User: The target is the rhodanese domain of tRNA 2-selenouridine synthase from Chromohalobacter salexigens.

Target sequence: ALLERPLIDVRAPVEFARGALPGAVNLPLMDDAERHAVGIRYKEAGQGAAIALGERLVDGDLKARRVAAWRAFAERHPDAVIYCFRGGLRSRIAQQWLQEAGITLPRIQGGWKAMRQCVNAEIE

Starting minibinder: SYLSLYLEIRGKHSFSELVEIHQEAFIAAIFRKLLEARAEPSPERRAQMYANIYAAVNRFEELMAAGDLEGMARAIDEAQQ

The predicted pose of the binder on its target:
Amino acid sequence: ALLERPLIDVRAPVEFARGALPGAVNLPLMDDAERHAVGIRYKEAGQGAAIALGERLVDGDLKARRVAAWRAFAERHPDAVIYCFRGGLRSRIAQQWLQEAGITLPRIQGGWKAMRQCVNAEIE
Amino acid sequence: SYLSLYLEIRGKHSFSELVEIHQEAFIAAIFRKLLEARAEPSPERRAQMYANIYAAVNRFEELMAAGDLEGMARAIDEAQQ
């Protein structure tokens, strides 16, 4: 079940601190400053511009270090699952970058629906 | 306390952002309670814990539908107990 699998939370540290799935490890796609800047860009110019900024902010050696952290965790925990809650975009990007590095991990899709389904399954 | 966090950040976020932040925190609290219930050896007490979780989720949905941000924050604070 989902509650028994190792979890990678790819949200910014401030989001992780506000509430994270039990046992999750925070390995962010973007740090707090990067997430803040991307969030502003999203409000000003929409999702496409926000993605473009995020790709510019997290590139080169920095991108490689972020992917290496996820890879190291996945090598120790091949049953790991990636999540980010909102829209799933960050978890989808992390999944894609890991796949480009040769590792396929699943991701949690949805937030509230996934929680509701898990509650129902546990009660049964 | 989560209520203290909400009061600190409410001026810094839109209504929809606050709802999302609340949902994330509530989800985390519920998963923790599910793990606690799973670990409870008494079947009768475990059933009560699951019933309480179910009721908390239903109540939170009502608060969310009403747009009651402070009520949601209080519900999260309670769920984190």

Model: Every structure and outcome here reflects how a prediction model sees the interface, and none is a laboratory measurement.

User: What happens with I27->W and L34->H, both in the binder's helix 2?

Model: I27 sits against the target's F85, G111, W112 and M115, and L34 against its L3, V119 and E122. The predicted effect is negative. The tryptophan meets target W112, R116 and V119, away from F85, while the histidine keeps only E122. The large ring may not fit where isoleucine does, and histidine is more polar than leucine, so either change could be responsible.

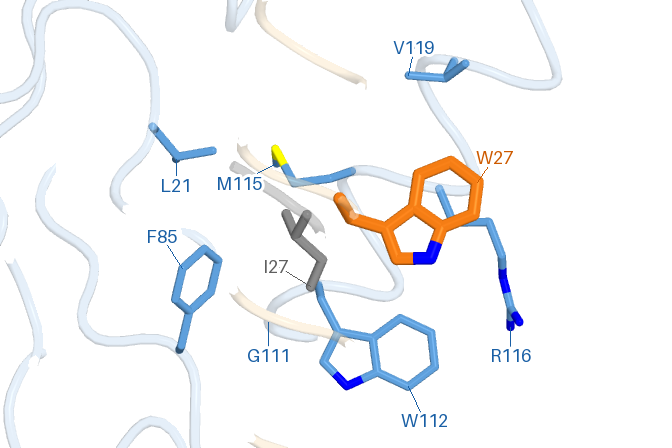
I27->W near target F85, W112 and M115, with the old side chain gray, the new one orange and target residues blue. Only one of the repeated predictions is pictured each time, with dashes for its possible hydrogen bonds; the discussion ignores those that don't recur across predictions.

User: How about F31->V with Y54->F?

Model: F31, in helix 2, occupies a hydrophobic patch of target L2, L3, L21, P22, M115 and C118; Y54, in helix 3, touches target I123. This candidate is a poorer predicted binder. F54 still meets I123, but valine reaches only L3, L21 and P22. An underfilled patch is the likely cause, though the changes are not separated.

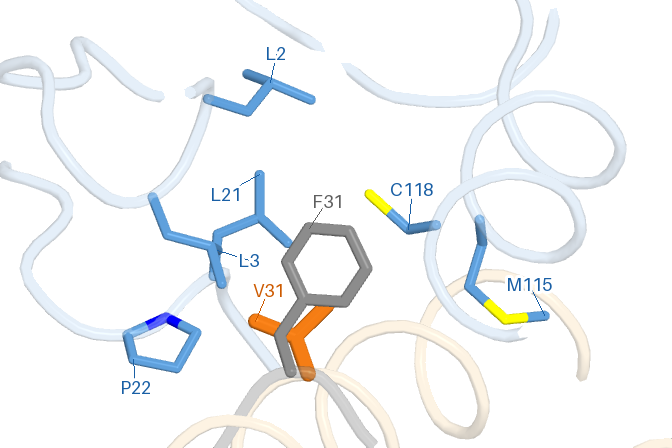
F31->V among target L2, L3, L21, P22, M115 and C118.

User: What does A28->K do?

Model: A28, in helix 2, lies against the target's loop residues G19 and A20. The change has a negative predicted effect. Lysine adds a hydrogen bond to the G19 backbone and touches target F85, but brings its positive charge near target R11. Repulsion and bulk probably outweigh the gains.

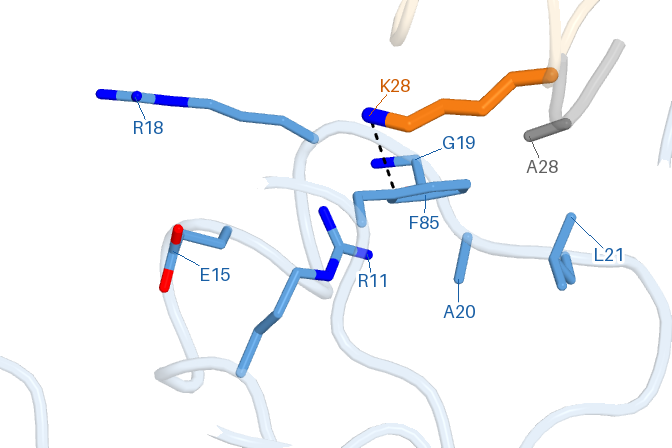
A28->K beside target R11, G19, A20 and F85.

User: And F31->Y?

Model: F31 covers the patch around target L3, P22 and M115. With tyrosine, the candidate is a better predicted binder and becomes the working design. The new ring touches the same target residues, and no hydrogen bond appears for its hydroxyl, so the contacts do not explain the gain.

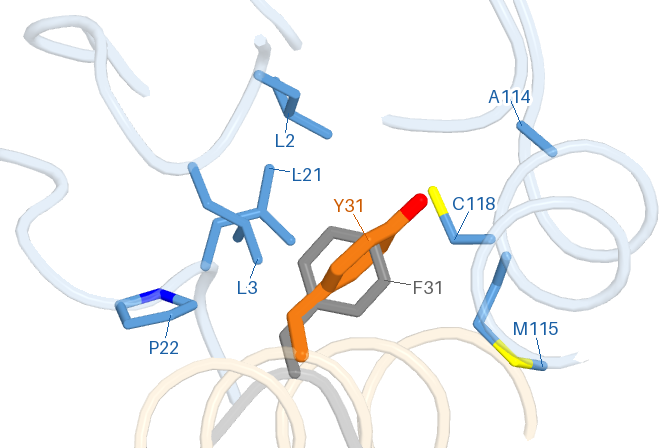
F31->Y among target L2, L3, L21, P22, M115 and C118.

User: What about Y31->L?

Model: Y31 spans that same hydrophobic patch. Here the predicted effect is negative, so tyrosine stays. Leucine keeps target L3, P22 and C118 but loses L2, L21 and M115, while binder R32 gains contact with target A20 and P22. With its present neighbours, leucine seems to cover the patch less well.

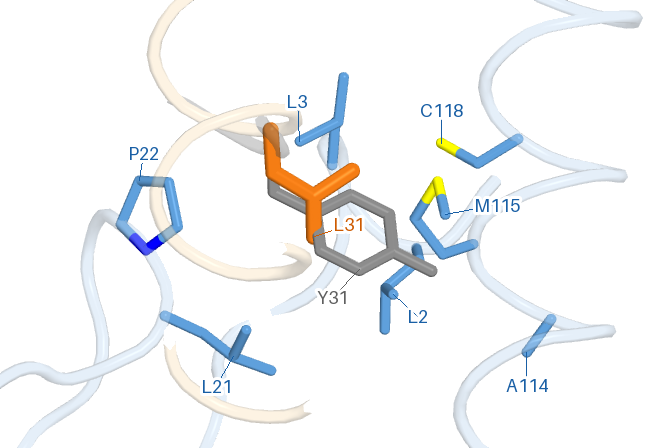
Y31->L with target L2, L3, L21, P22, M115 and C118.

User: What comes of pairing Y31->Q with Y54->R?

Model: Y31 rests in the patch around target L3, and Y54 now touches target V119 and I123. The pair makes a far poorer predicted binder. It cannot be placed reliably on the target, so its contacts are unknown. Both changes bring strongly polar groups to nonpolar surfaces, which may be the cost.

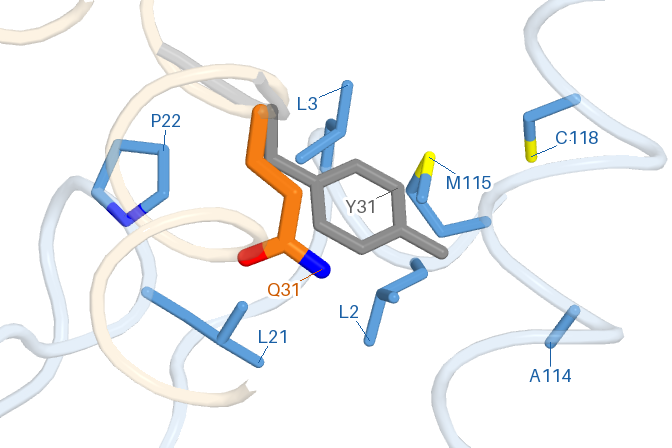
Y31->Q laid onto the earlier design's pose, near target L3, P22, M115 and C118.

User: How do I27->F and R38->L fare?

Model: I27 nestles among target F85, G111, W112 and M115, while R38, further along helix 2, forms salt bridges with target E4 and E122. The predicted effect is strongly negative. Phenylalanine leaves G111 and W112 and reaches target L21, C118 and V119; leucine touches only target L3. Altered packing, the lost salt bridges or both could account for it.

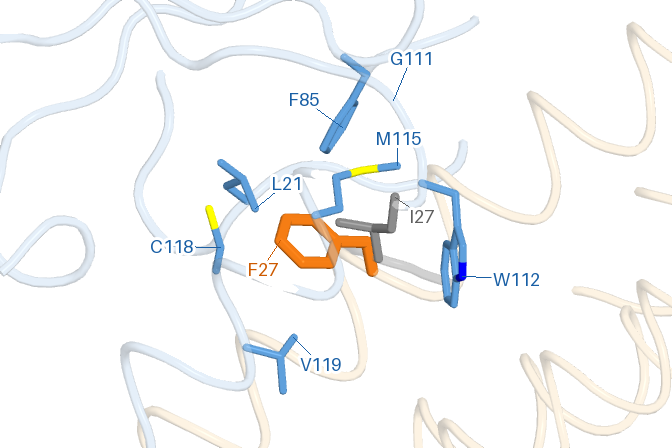
I27->F among target L21, F85, W112, M115 and C118.

User: What if the change is E24->K?

Model: E24, in helix 2, forms a salt bridge with target R11 and touches F85, though it also lies near the target's like-charged E15. The result is a poorer predicted binder. Lysine retains only F85, and binder E20 stops packing against target R86. A positive charge probably sits badly beside these arginines.

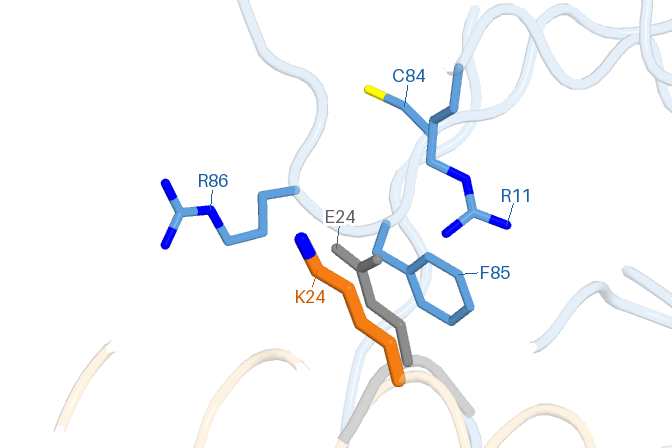
E24->K near target R11, F85 and R86.

User: And A28->G together with Y31->L?

Model: A28 touches target G19 and A20, and Y31 fills the neighbouring hydrophobic patch. The predicted effect is positive, and both changes enter the working design. Glycine just grazes target A20 and P22, while leucine meets target L2, L3, P22, M115 and C118. Since Y31->L alone is unfavorable, glycine makes the difference in this pairing. Removing the methyl may let the helix settle so that leucine reaches further.

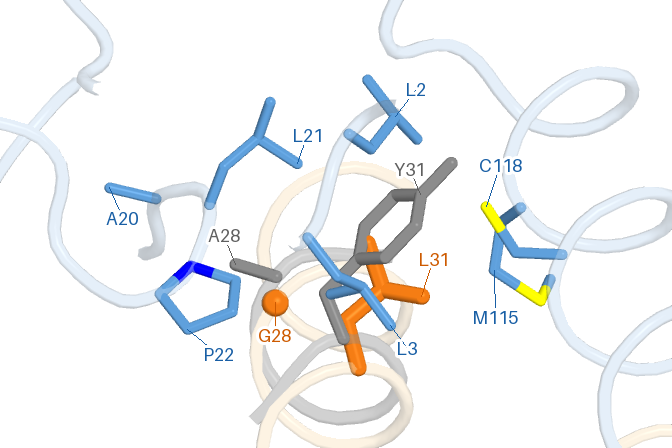
Y31->L and A28->G with target L2, L3, A20, P22 and M115.

User: What does L35->V do?

Model: L35, in helix 2, leans on target L3 and P22. Valine gives a poorer predicted binder. It keeps L3 but loses P22, although binder H13 gains a hydrogen bond to target R18. Valine is probably too short to span the site, and it generally favors helices less than leucine.

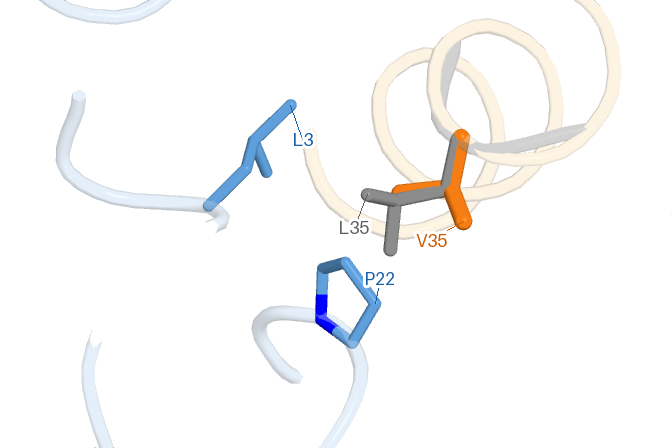
L35->V beside target L3 and P22.

User: How about E24->P with L31->F?

Model: E24 here pairs with target R11 and R86 and touches F85; L31 sits in the patch around target L3. The predicted effect is about neutral, so the working design stays. Proline keeps F85 without the salt bridges, while phenylalanine gains target L21 and V119 and loses M115. A gain at one position might offset a loss at the other, but neither is isolated.

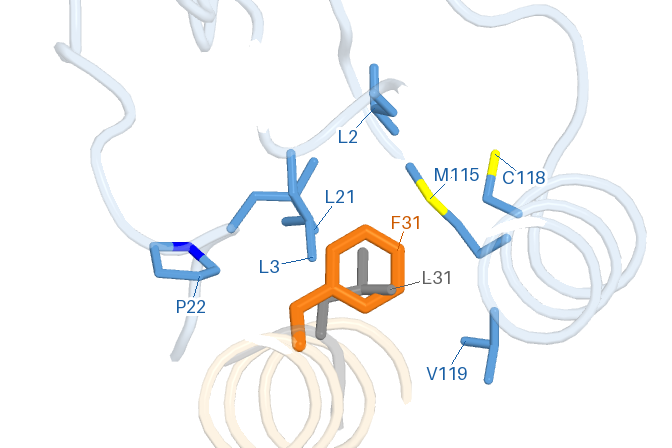
L31->F among target L3, L21, P22, M115 and V119.

User: What about L35->F?

Model: L35 contacts target L3 and P22. This candidate is a much poorer predicted binder. The ring touches both residues too, but packing is lost elsewhere, including binder L34 with target L3 and binder Y50 with target I123. The extra bulk may nudge the binder out of position.

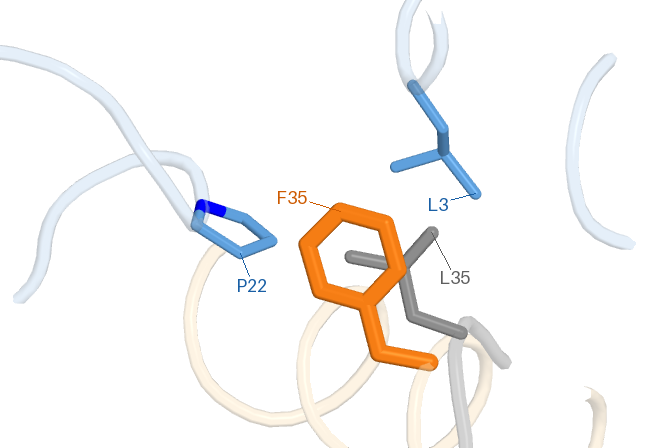
L35->F beside target L3 and P22.

User: What happens with Q80->R?

Model: Q80, in helix 4, has no consistent contact with the target. The change has a positive predicted effect and joins the working design. Arginine makes a hydrogen bond to the backbone of target R18. Its long side chain probably adds an anchor on that stretch of the target.

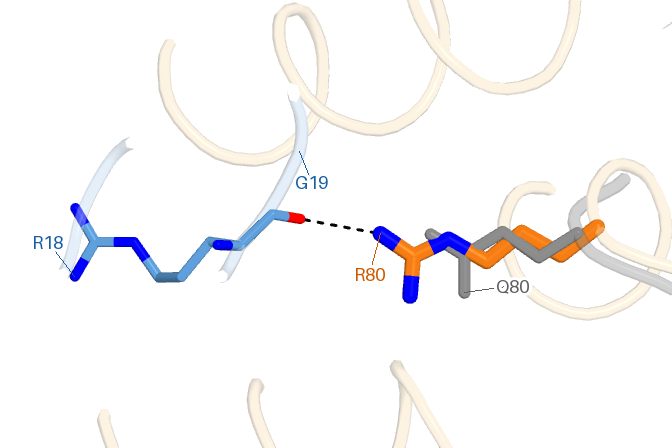
Q80->R near target R18 and G19.

User: And I27->L?

Model: I27 fits against target F85, G111, W112 and M115. Leucine makes a far poorer predicted binder. It holds only W112 and M115, and binder I30 and L31 both lose M115. Since the isomers are alike in size and hydrophobicity, isoleucine's shape appears to be what matters.

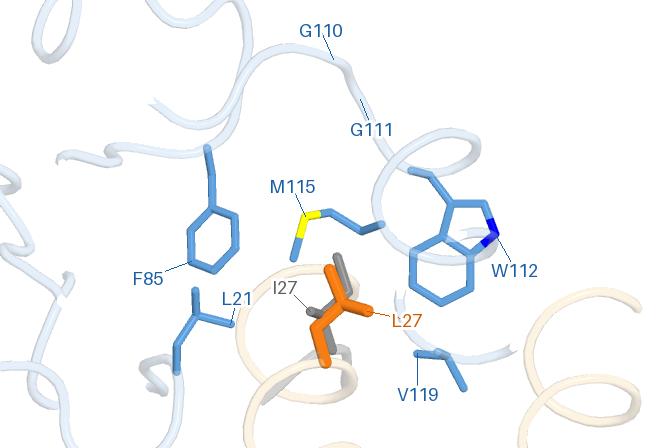
I27->L among target F85, G111, W112 and M115.

User: How does E24->L fare?

Model: E24 has its salt bridge to target R11 and its contact with F85. The predicted effect is large and negative. Leucine touches target R11, L21 and F85 without pairing charges, and binder I27 loses target G111. The missing salt bridge may contribute, but proline is tolerated alongside L31->F, so disturbed packing may matter too.

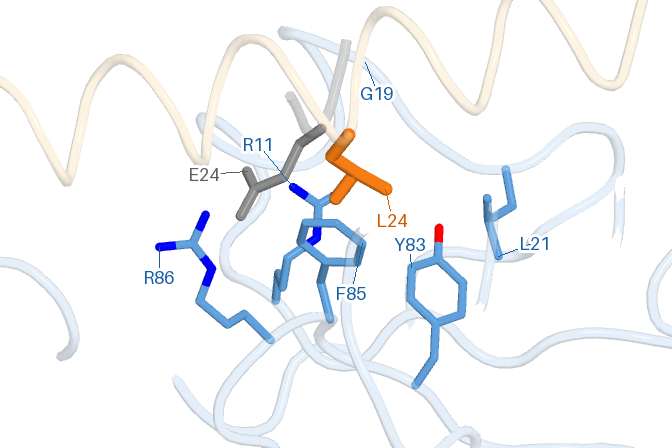
E24->L near target R11, L21 and F85.

User: What comes of R38->H with E61->Y?

Model: R38 bridges target E4 and E122 and touches L3. E61, in helix 3, lies against target W112, hydrogen bonds to it and forms a salt bridge with target R116. Together the changes give a much poorer predicted binder. No dependable binding arrangement emerges. Losing charge pairs on both helices is a plausible cause, with each change's share unknown.

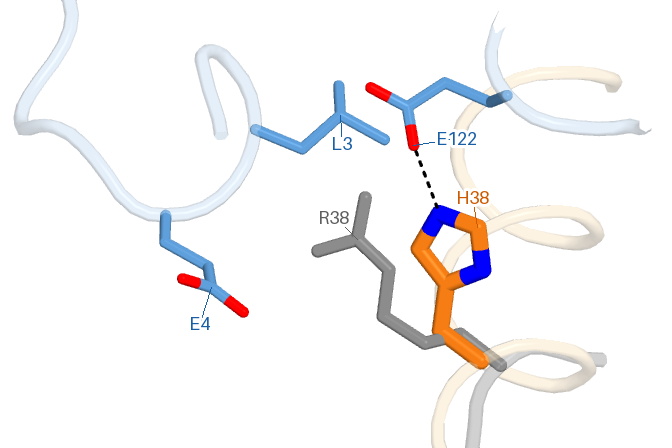
R38->H with target L3, E4 and E122.

User: What does E24->K do in the current working design?

Model: E24 still pairs with target R11 and rests against F85. This time the predicted effect is strongly negative, and the binder's placement is too uncertain to describe contacts. Repulsion from R11 would fit both lysine candidates, though it does not explain the larger penalty here.

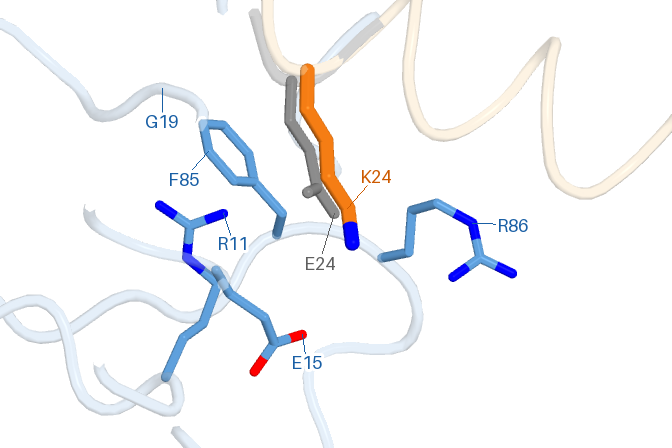
E24->K near target R11, E15, F85 and R86.

User: What about R32->L?

Model: R32, in helix 2, hydrogen bonds to the backbone of target A20 and lies against P22. The candidate is a far poorer predicted binder. Leucine keeps P22, but its side chain cannot make the hydrogen bond, which suggests that this polar link helps hold the helix on the target's loop.

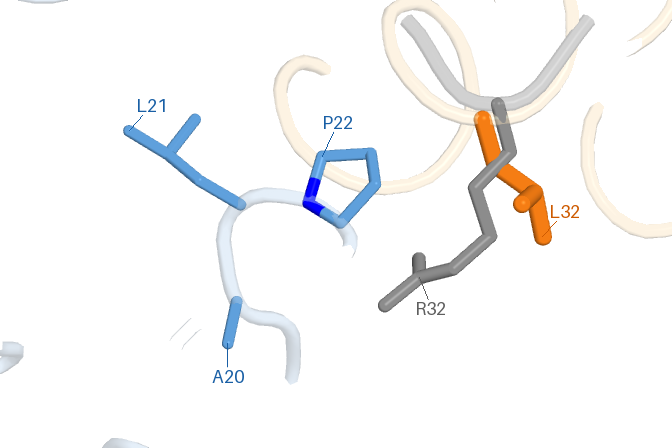
R32->L beside target A20, L21 and P22.

User: Which design comes out best, and what does this target want from a binder?

Model: The best is the working design carrying A28->G, F31->L and Q80->R. It is a far better predicted binder than the start, with a confidently modelled interface.

Its sequence: SYLSLYLEIRGKHSFSELVEIHQEAFIGAILRKLLEARAEPSPERRAQMYANIYAAVNRFEELMAAGDLEGMARAIDEARQ

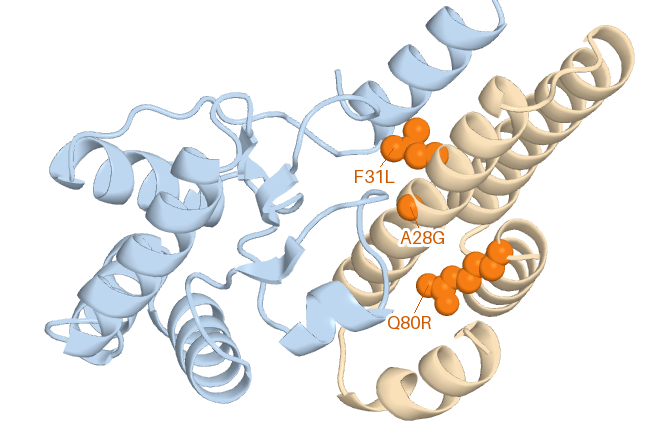
The whole final complex, with the target pale blue, the binder pale orange and side chains that differ from the start as orange spheres.

The predictions favor a closely fitted hydrophobic face on binder helix 2: isoleucine at 27 against target F85, W112 and M115, and leucine at 35 against target L3 and P22. Binder positions 28 and 31 are best chosen together, with tyrosine at 31 preferred beside alanine, and leucine with glycine doing better still. On helix 3, binder V57, F60 and M64 cover target W112, though no candidate varies them.

Around this core, the favored design pairs binder E24 with target R11, binder R38 with target E4 and E122, and binder E61 with target R116, although R38 and E61 are changed only alongside other residues. Arginines at binder 32 and 80 reach the target's backbone at A20 and R18.

The predictions argue against lysine at binder 24 or 28, leucine at 24, 27 or 32, and valine or phenylalanine at 35. Aromatic rings at 27 and valine or glutamine at 31 also look unfavorable, on the weaker evidence of paired changes.